Q: The target is a 4-oxalocrotonate tautomerase family protein from Streptomyces.

Target sequence: MPVVTVDWWKGNDRQKRADLVGELTTTVARIAGCPREAVTVLVRDVEQDHWGRGGVLADTPAAEPAAPVPVPEDAEPVLARRP

Starting minibinder: GEVSAVVNGGAAYAILRVHFDPDDPLSPERKREVLVAALAIFASMGAERLTDPEQRRRMEEAVDELQAILLRHPPDRDTVEIELDANGNITIRA

Backbone model:
Amino acid sequence: MPVVTVDWWKGNDRQKRADLVGELTTTVARIAGCPREAVTVLVRDVEQDHWGRGGVLADTPAAEPAAPVPVPEDAEPVLARRP
Amino acid sequence: GEVSAVVNGGAAYAILRVHFDPDDPLSPERKREVLVAALAIFASMGAERLTDPEQRRRMEEAVDELQAILLRHPPDRDTVEIELDANGNITIRA
């Protein structure tokens, strides 16, 4: 049966979590053709000092606010933000 | 196929993963439909945190582009990851 996991920074209230869980459950059950009870959604609150990317914790203050890019070799999102 | 894009410059604030059941296989088209719908839900959640209309528009454009990529590169993994960062940038690893 499908399992959906969500890890997010702590700070979202119970209602936002319930809305997310409900929407994901309904949508996944409909598309997969299974009863809602067959869909599991796990939501985990993660403290920012438990969230690391590129060797840096999410609660690390920026040493310099992003000046708008000097134009490095496409440090902008690699994902195509345009259709 | 794998759809991958990484936003450099923002910390991730949410990651959604879909784990398909290998013992109850969905067709690649059904998996794609799940991911397209999950992406829309996840992006709507992230858009609520954006107050800048330009960032909101960029997120909507990114969602449209990612959905188009998924149509051309259907997932063939049992686990797919969608990441949303604090700037509204989205990454999919399928």

A: All structures and outcomes here are computed rather than measured, so real binding may differ.

Q: Is A11Q/Y13M expected to increase the binder's affinity for the target?

A: Yes, an increase is expected, and this variant becomes the incumbent. On the binder's first strand, M13 keeps the tyrosine's backbone hydrogen bonding and contact with target W9. Loop residue Q11 just reaches W9, where alanine had no steady partner. Binder R30 gains contact with target I31, while binder D21 lets go of target M1. Flexible methionine may suit the tryptophan, but neither substitution is isolated.

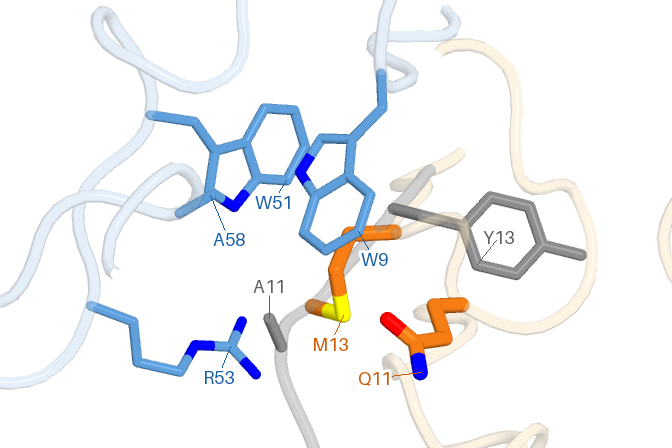
A11Q/Y13M near target W9, W51, R53 and A58, with old side chains gray, new ones orange and target residues blue. Throughout, dashed lines are the polar contacts of just the one model drawn; only those that persist from model to model count as bonds in the text.

Q: Is M13T/A38W expected to be affinity-enhancing or affinity-reducing?

A: It is expected to be strongly reducing, with no reliable bound structure. Threonine shortens the side chain lying against target W9. In the binder's first helix, A38 only grazes target L24, and tryptophan may not fit there. Either could be responsible.

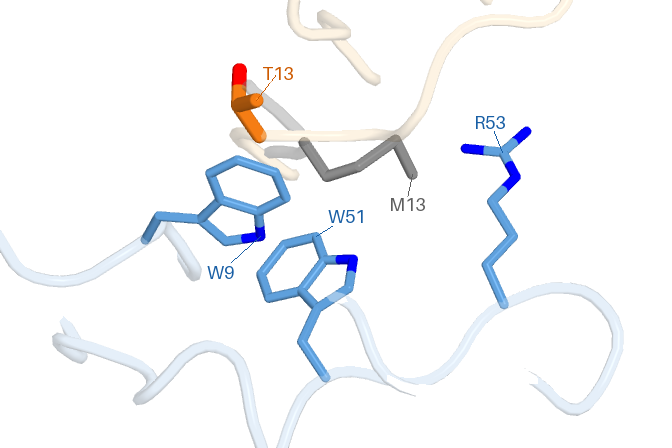
M13T with target W9, W51 and R53.

Q: Summarise the predicted binding consequence of V18H.

A: Greatly reduced binding is predicted. In the incumbent, strand residue V18 lightly touches target P2 and V3. The variant cannot be placed with confidence, which suggests that a larger, polar ring is a poor fit here.

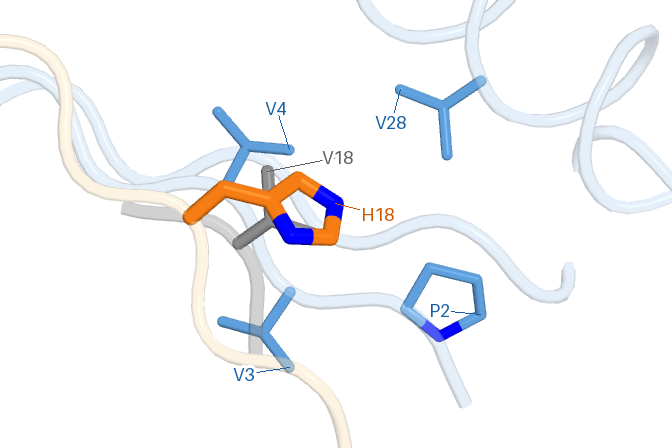
V18H with target P2, V3, V4 and V28.

Q: Is A37Y expected to increase affinity?

A: No; essentially no change is expected, so the incumbent stays. On the binder's first helix, tyrosine turns alanine's faint contact with target T27 and I31 into real packing, and binder D21 returns to target M1. The ring seems to fit, but the extra contact brings no predicted benefit.

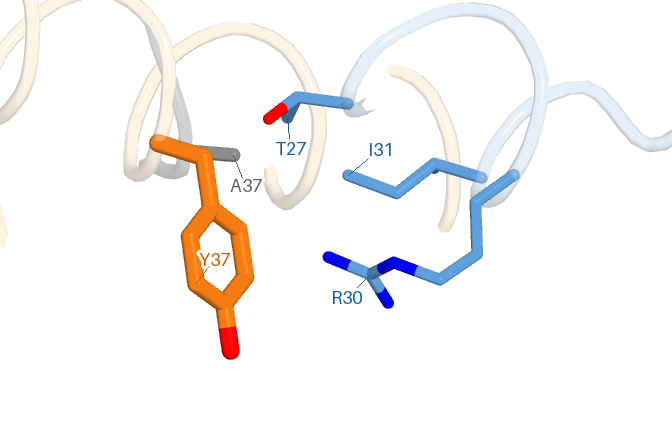
A37Y with target T27, R30 and I31.

Q: Is L26Y expected to enhance or reduce affinity?

A: A sharp reduction is expected. In the loop before the binder's first helix, both leucine and tyrosine rest against target A32, but binder E33 loses contact with target I31. A rigid ring may disturb how the helix sits, though the contacts say little about so large a drop.

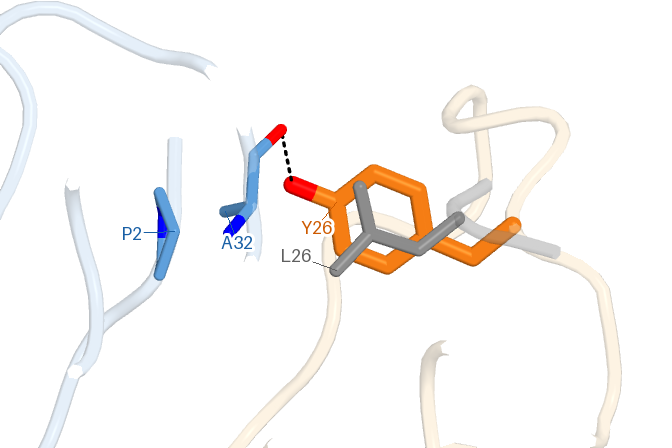
L26Y with target P2 and A32.

Q: What is the predicted consequence of L26F/A37L for binding?

A: Much weaker binding is predicted, and the binder's placement is uncertain. The substitutions alter the contact with target A32 and the position facing target T27 and I31. Since tyrosine is tolerated at binder position 37 but not at 26, the aromatic at 26 is the likelier cause, though leucine is not tested alone.

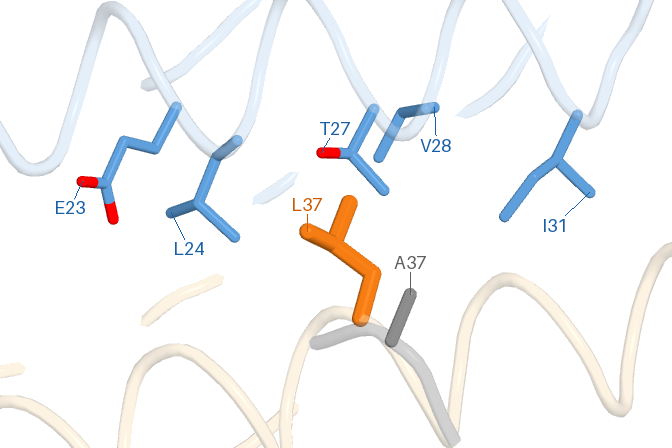
A37L, superimposed on the earlier design's pose, with target E23, L24, T27, V28 and I31.

Q: Is R30I/V34L expected to raise affinity?

A: No; a decrease is expected. Both sit on the binder's first helix. I30 keeps arginine's contact with target I31, but L34 leaves I31 for target P2 and V28. Binder L16 also loses its packing against target V4, V6 and L24. The longer leucine may rearrange this hydrophobic patch, although R30I could contribute too.

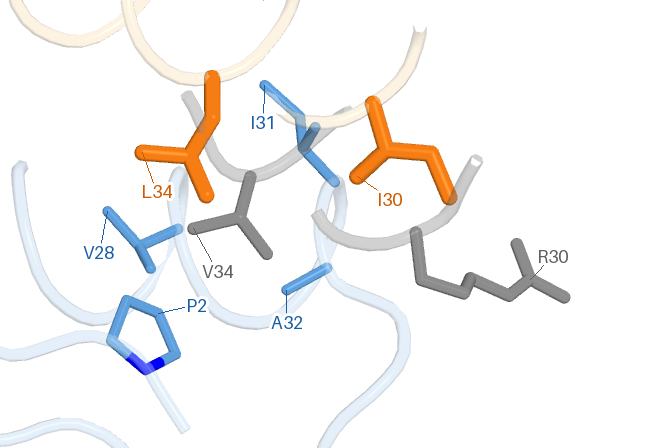
R30I/V34L with target P2, V28, I31 and A32.

Q: Is A12D/D24F expected to be enhancing or reducing?

A: It is expected to be strongly reducing. Both are binder loop positions. D12 brushes target W9, as alanine does, and also N12. F24 lies against target M1, P2 and C34, where aspartate only skims M1. The binder shifts on the target, so the new hydrophobic contact may come at the expense of the overall fit.

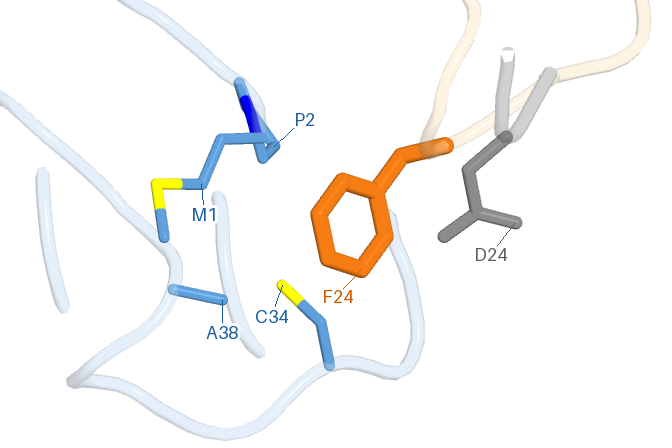
D24F with target M1, P2, C34 and A38.

Q: Summarise the predicted effect of A14R/I41N on binding.

A: Binding is predicted to fall steeply, and no dependable complex emerges. In the incumbent, strand residue A14 sits against target W8, and helix residue I41 against target E23, L24 and T27. A long charged side chain and a polar amide plausibly spoil these largely nonpolar contacts, but their effects cannot be separated.

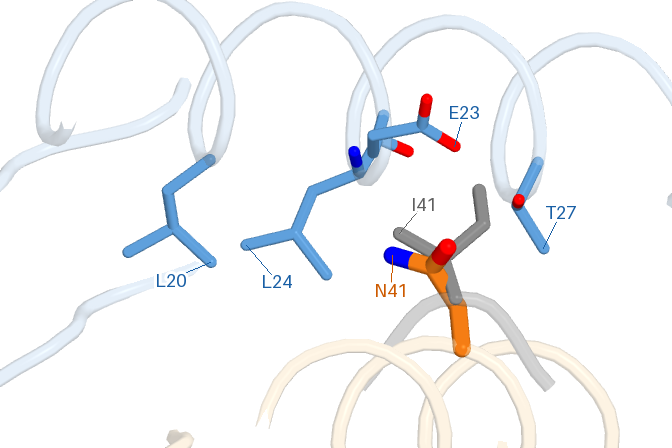
I41N with target L20, E23, L24 and T27.

Q: Is A12M expected to increase affinity?

A: No; a decrease is expected. This binder loop position trades a faint touch on target W9 for packing against W8. Binder M13 gains target R53, and binder D21 recovers its hydrogen bond and contact with target M1. These added contacts do not explain the decline.

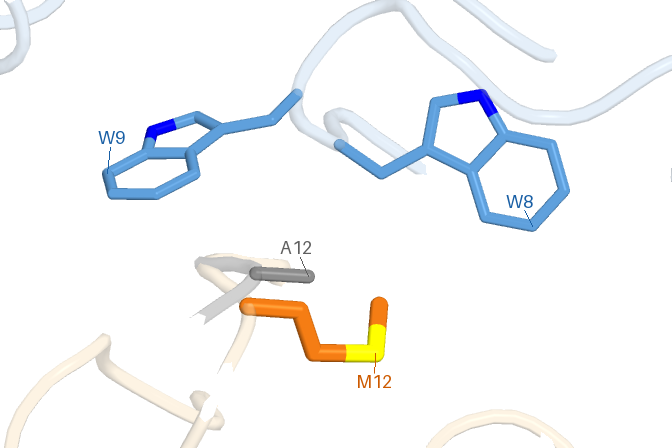
A12M with target W8 and W9.

Q: Would Q11L/V18M be expected to enhance or reduce affinity?

A: It is expected to reduce it greatly. Binder L11, like glutamine, hardly reaches target W9. M18 extends to target V4, where valine skims P2 and V3, and binder R30 gains a hydrogen bond to target I31's backbone. Together with V18H, this hints that position 18 has little spare room, but losing the glutamine may also matter.

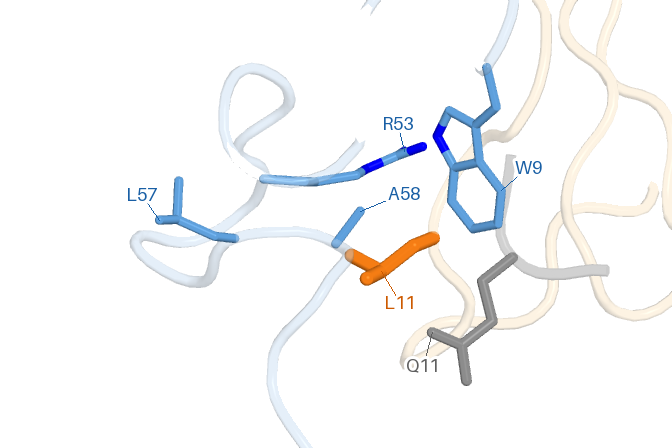
Q11L, with the earlier binder superimposed on the new pose, near target W9, R53, L57 and A58.

Q: What binding consequence is predicted for R17Q/V34F?

A: Much weaker binding is predicted. Binder Q17 keeps the backbone pairing with target T5 and adds a hydrogen bond to it, but loses arginine's salt bridge to target D7. F34 contacts target V28 as well as I31, while binder R30 loses I31. The missing charge pair and crowding by the ring are both plausible causes.

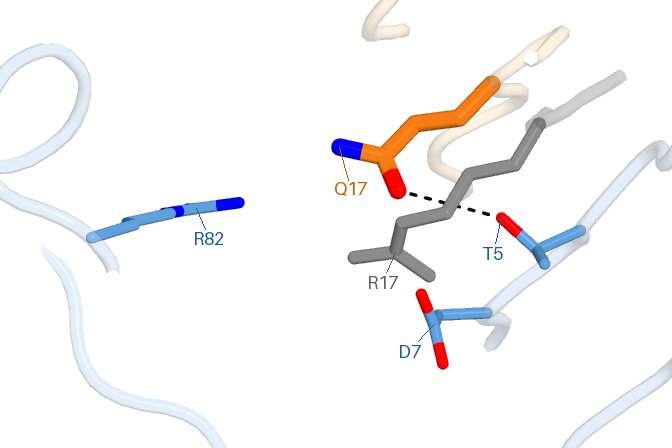
R17Q with target T5, D7 and R82.

Q: Is M13L expected to improve affinity?

A: No; a decrease is expected. Leucine keeps methionine's backbone hydrogen bonding and packing with target W9. Binder Q11 also settles against W9, and binder D21 rejoins target M1. The contacts offer no clear reason, though an unbranched side chain may adapt better to the tryptophan.

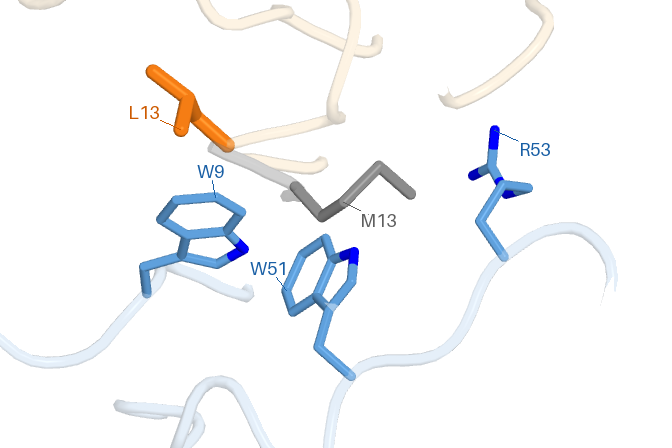
M13L with target W9, W51 and R53.

Q: Is E33Y/I41M expected to be affinity-enhancing or affinity-reducing?

A: It is expected to be strongly reducing. Both helix positions keep their target partners: I31 for Y33, and E23, L24 and T27 for M41. Yet the binder moves, and its A62 meets target L79. The new shapes may seat the helix differently, with neither substitution singled out.

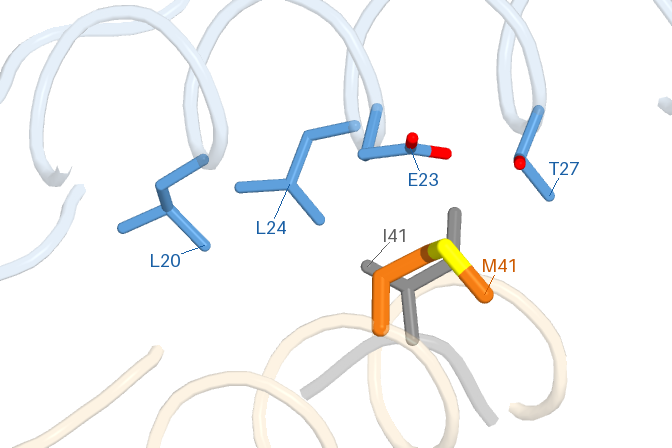
I41M with target L20, E23, L24 and T27.

Q: Summarise the predicted binding consequence of I15F/R17E.

A: Greatly reduced binding is predicted, without a trustworthy bound arrangement. In the incumbent, strand residue I15 pairs with target D7's backbone and lies against target W51, while binder R17 forms the salt bridge with D7. Glutamate would turn that attraction into repulsion, and phenylalanine may crowd W51.

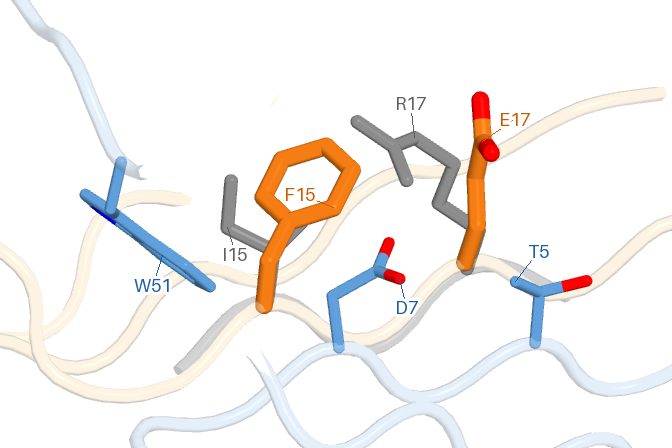
I15F/R17E with target T5, D7 and W51.

Q: Is E33N/R49F expected to increase affinity?

A: No; little or no change is expected, and the incumbent stays. On the binder's first helix, N33 retains only a light touch on target I31. F49 meets target W8, giving up arginine's hydrogen bond to target N12 but removing a positive charge near target K16. Binder D21 and R30 gain backbone partners in target M1 and A32, respectively, while binder L16 loses its packing. Gains and losses may cancel.

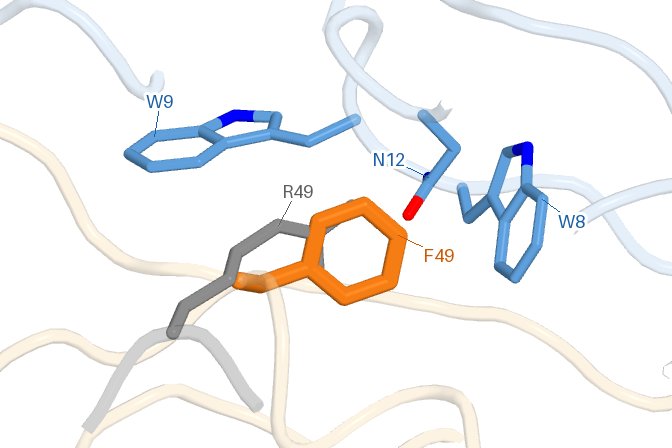
R49F, with the earlier binder superimposed on the new pose, near target W8, W9 and N12.

Q: Is A12P/E33R expected to enhance or reduce affinity?

A: It is expected to be enhancing, and becomes the incumbent. Where alanine only grazes target W9, binder P12 hydrogen-bonds through its backbone to target W9 and W51 and nestles against W51 and R53. R33 keeps glutamate's contact with target I31. Binder R30 engages target A32, and binder M45's backbone hydrogen-bonds to target K16, although binder L16 loses its packing. Proline may hold the loop in a favorable shape, but R33 could share the credit.

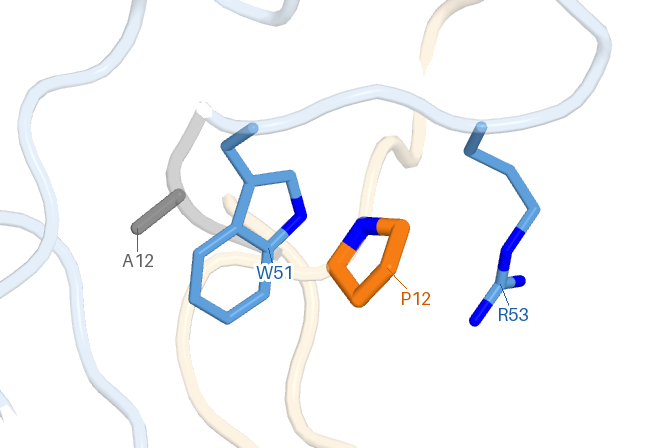
A12P, with the earlier binder superimposed on the new pose, near target W51 and R53.

Q: What is the predicted consequence of R49Q for binding?

A: Enhanced binding is predicted, making this the incumbent. Binder Q49 keeps the hydrogen bond to target N12 but drops arginine's packing there and its bonds to the backbone of target W9 and K10. Binder L16 regains target V4, V6 and L24, while binder M45, E48 and A86 lose target L20, K16 and W9, respectively. A neutral amide may suit a site near positively charged K16 while still satisfying N12.

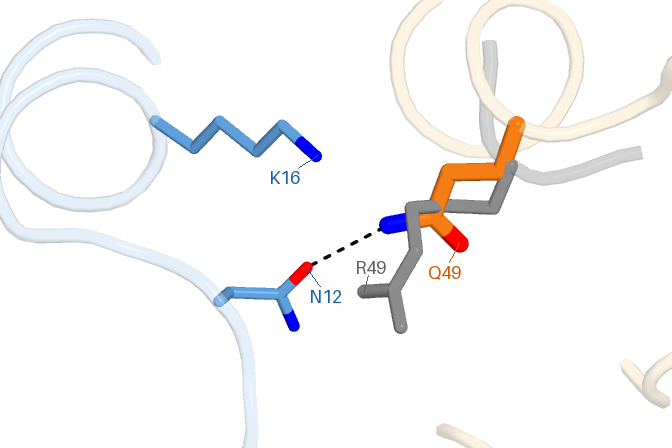
R49Q, with the earlier binder superimposed on the new pose, near target N12 and K16.

Q: Is G10W/M13N expected to increase affinity?

A: No; a large decrease is expected. Binder G10 brushes target R53, whereas tryptophan finds no stable partner. N13 keeps the backbone pairing and lies against target W9 and W51, but the binder shifts. Its Q11 loses the hold it has by now on target V56 and A58, and its P12 swaps a hydrogen bond to W9 for packing. The loop may need glycine's flexibility, or asparagine may be too polar beside the tryptophans.

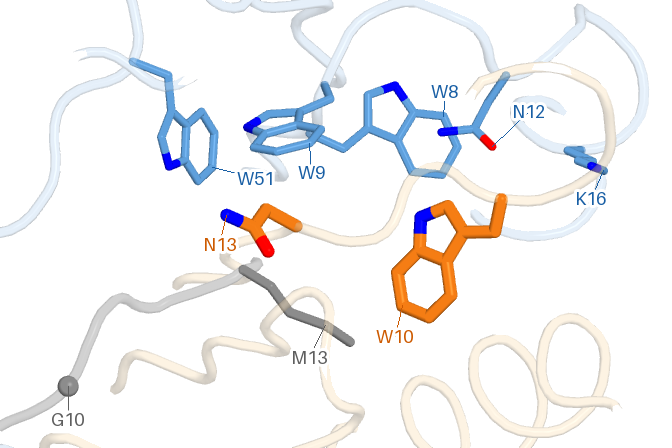
G10W/M13N with target W8, W9, N12, K16 and W51.

Q: Which design is best overall?

A: The one carrying A11Q/A12P/Y13M/E33R/R49Q. It is predicted to bind far better than the start, with a confidently modelled interface.

Final sequence: GEVSAVVNGGQPMAILRVHFDPDDPLSPERKRRVLVAALAIFASMGAEQLTDPEQRRRMEEAVDELQAILLRHPPDRDTVEIELDANGNITIRA

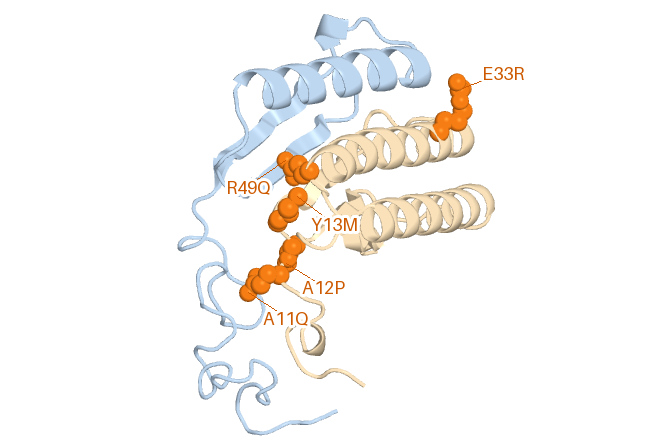
The final complex, with the target pale blue, the binder pale orange and side chains that differ from the start as orange spheres.

Q: What does this target want from a binder?

A: The predictions favor a strand whose backbone, at binder positions 13, 15, 17 and 19, pairs with target W9, D7, T5 and V3. Along it, they favor methionine at 13 against target W9, a small residue at 14 against W8, aliphatic side chains at 15 and 16, and arginine at 17 opposite D7. In the preceding loop, the best design has glutamine at 11 reaching target V56 and A58, and proline at 12 against W51 and R53, which also forms a salt bridge with binder E83.

Beside the strand, the predictions favor modestly sized nonpolar side chains, binder L26, V34 and I41, covering the target surface from E23 to A32, with binder R30 and R33 lying against target I31. Further along the helix, binder M45 meets target W8, and a neutral hydrogen-bonding residue is favored at 49, facing target N12.

The predictions argue against aromatics at binder position 26, histidine at 18, methionine at 12 and leucine at 13. Less certainly, because the evidence comes from paired substitutions, they argue against enlarging 10, 34 or 38, putting polar residues at 13, 14 or 41, and removing the positive charge at 17. Added contact alone is a poor guide, since several bulkier variants touch more target residues with no predicted gain in affinity.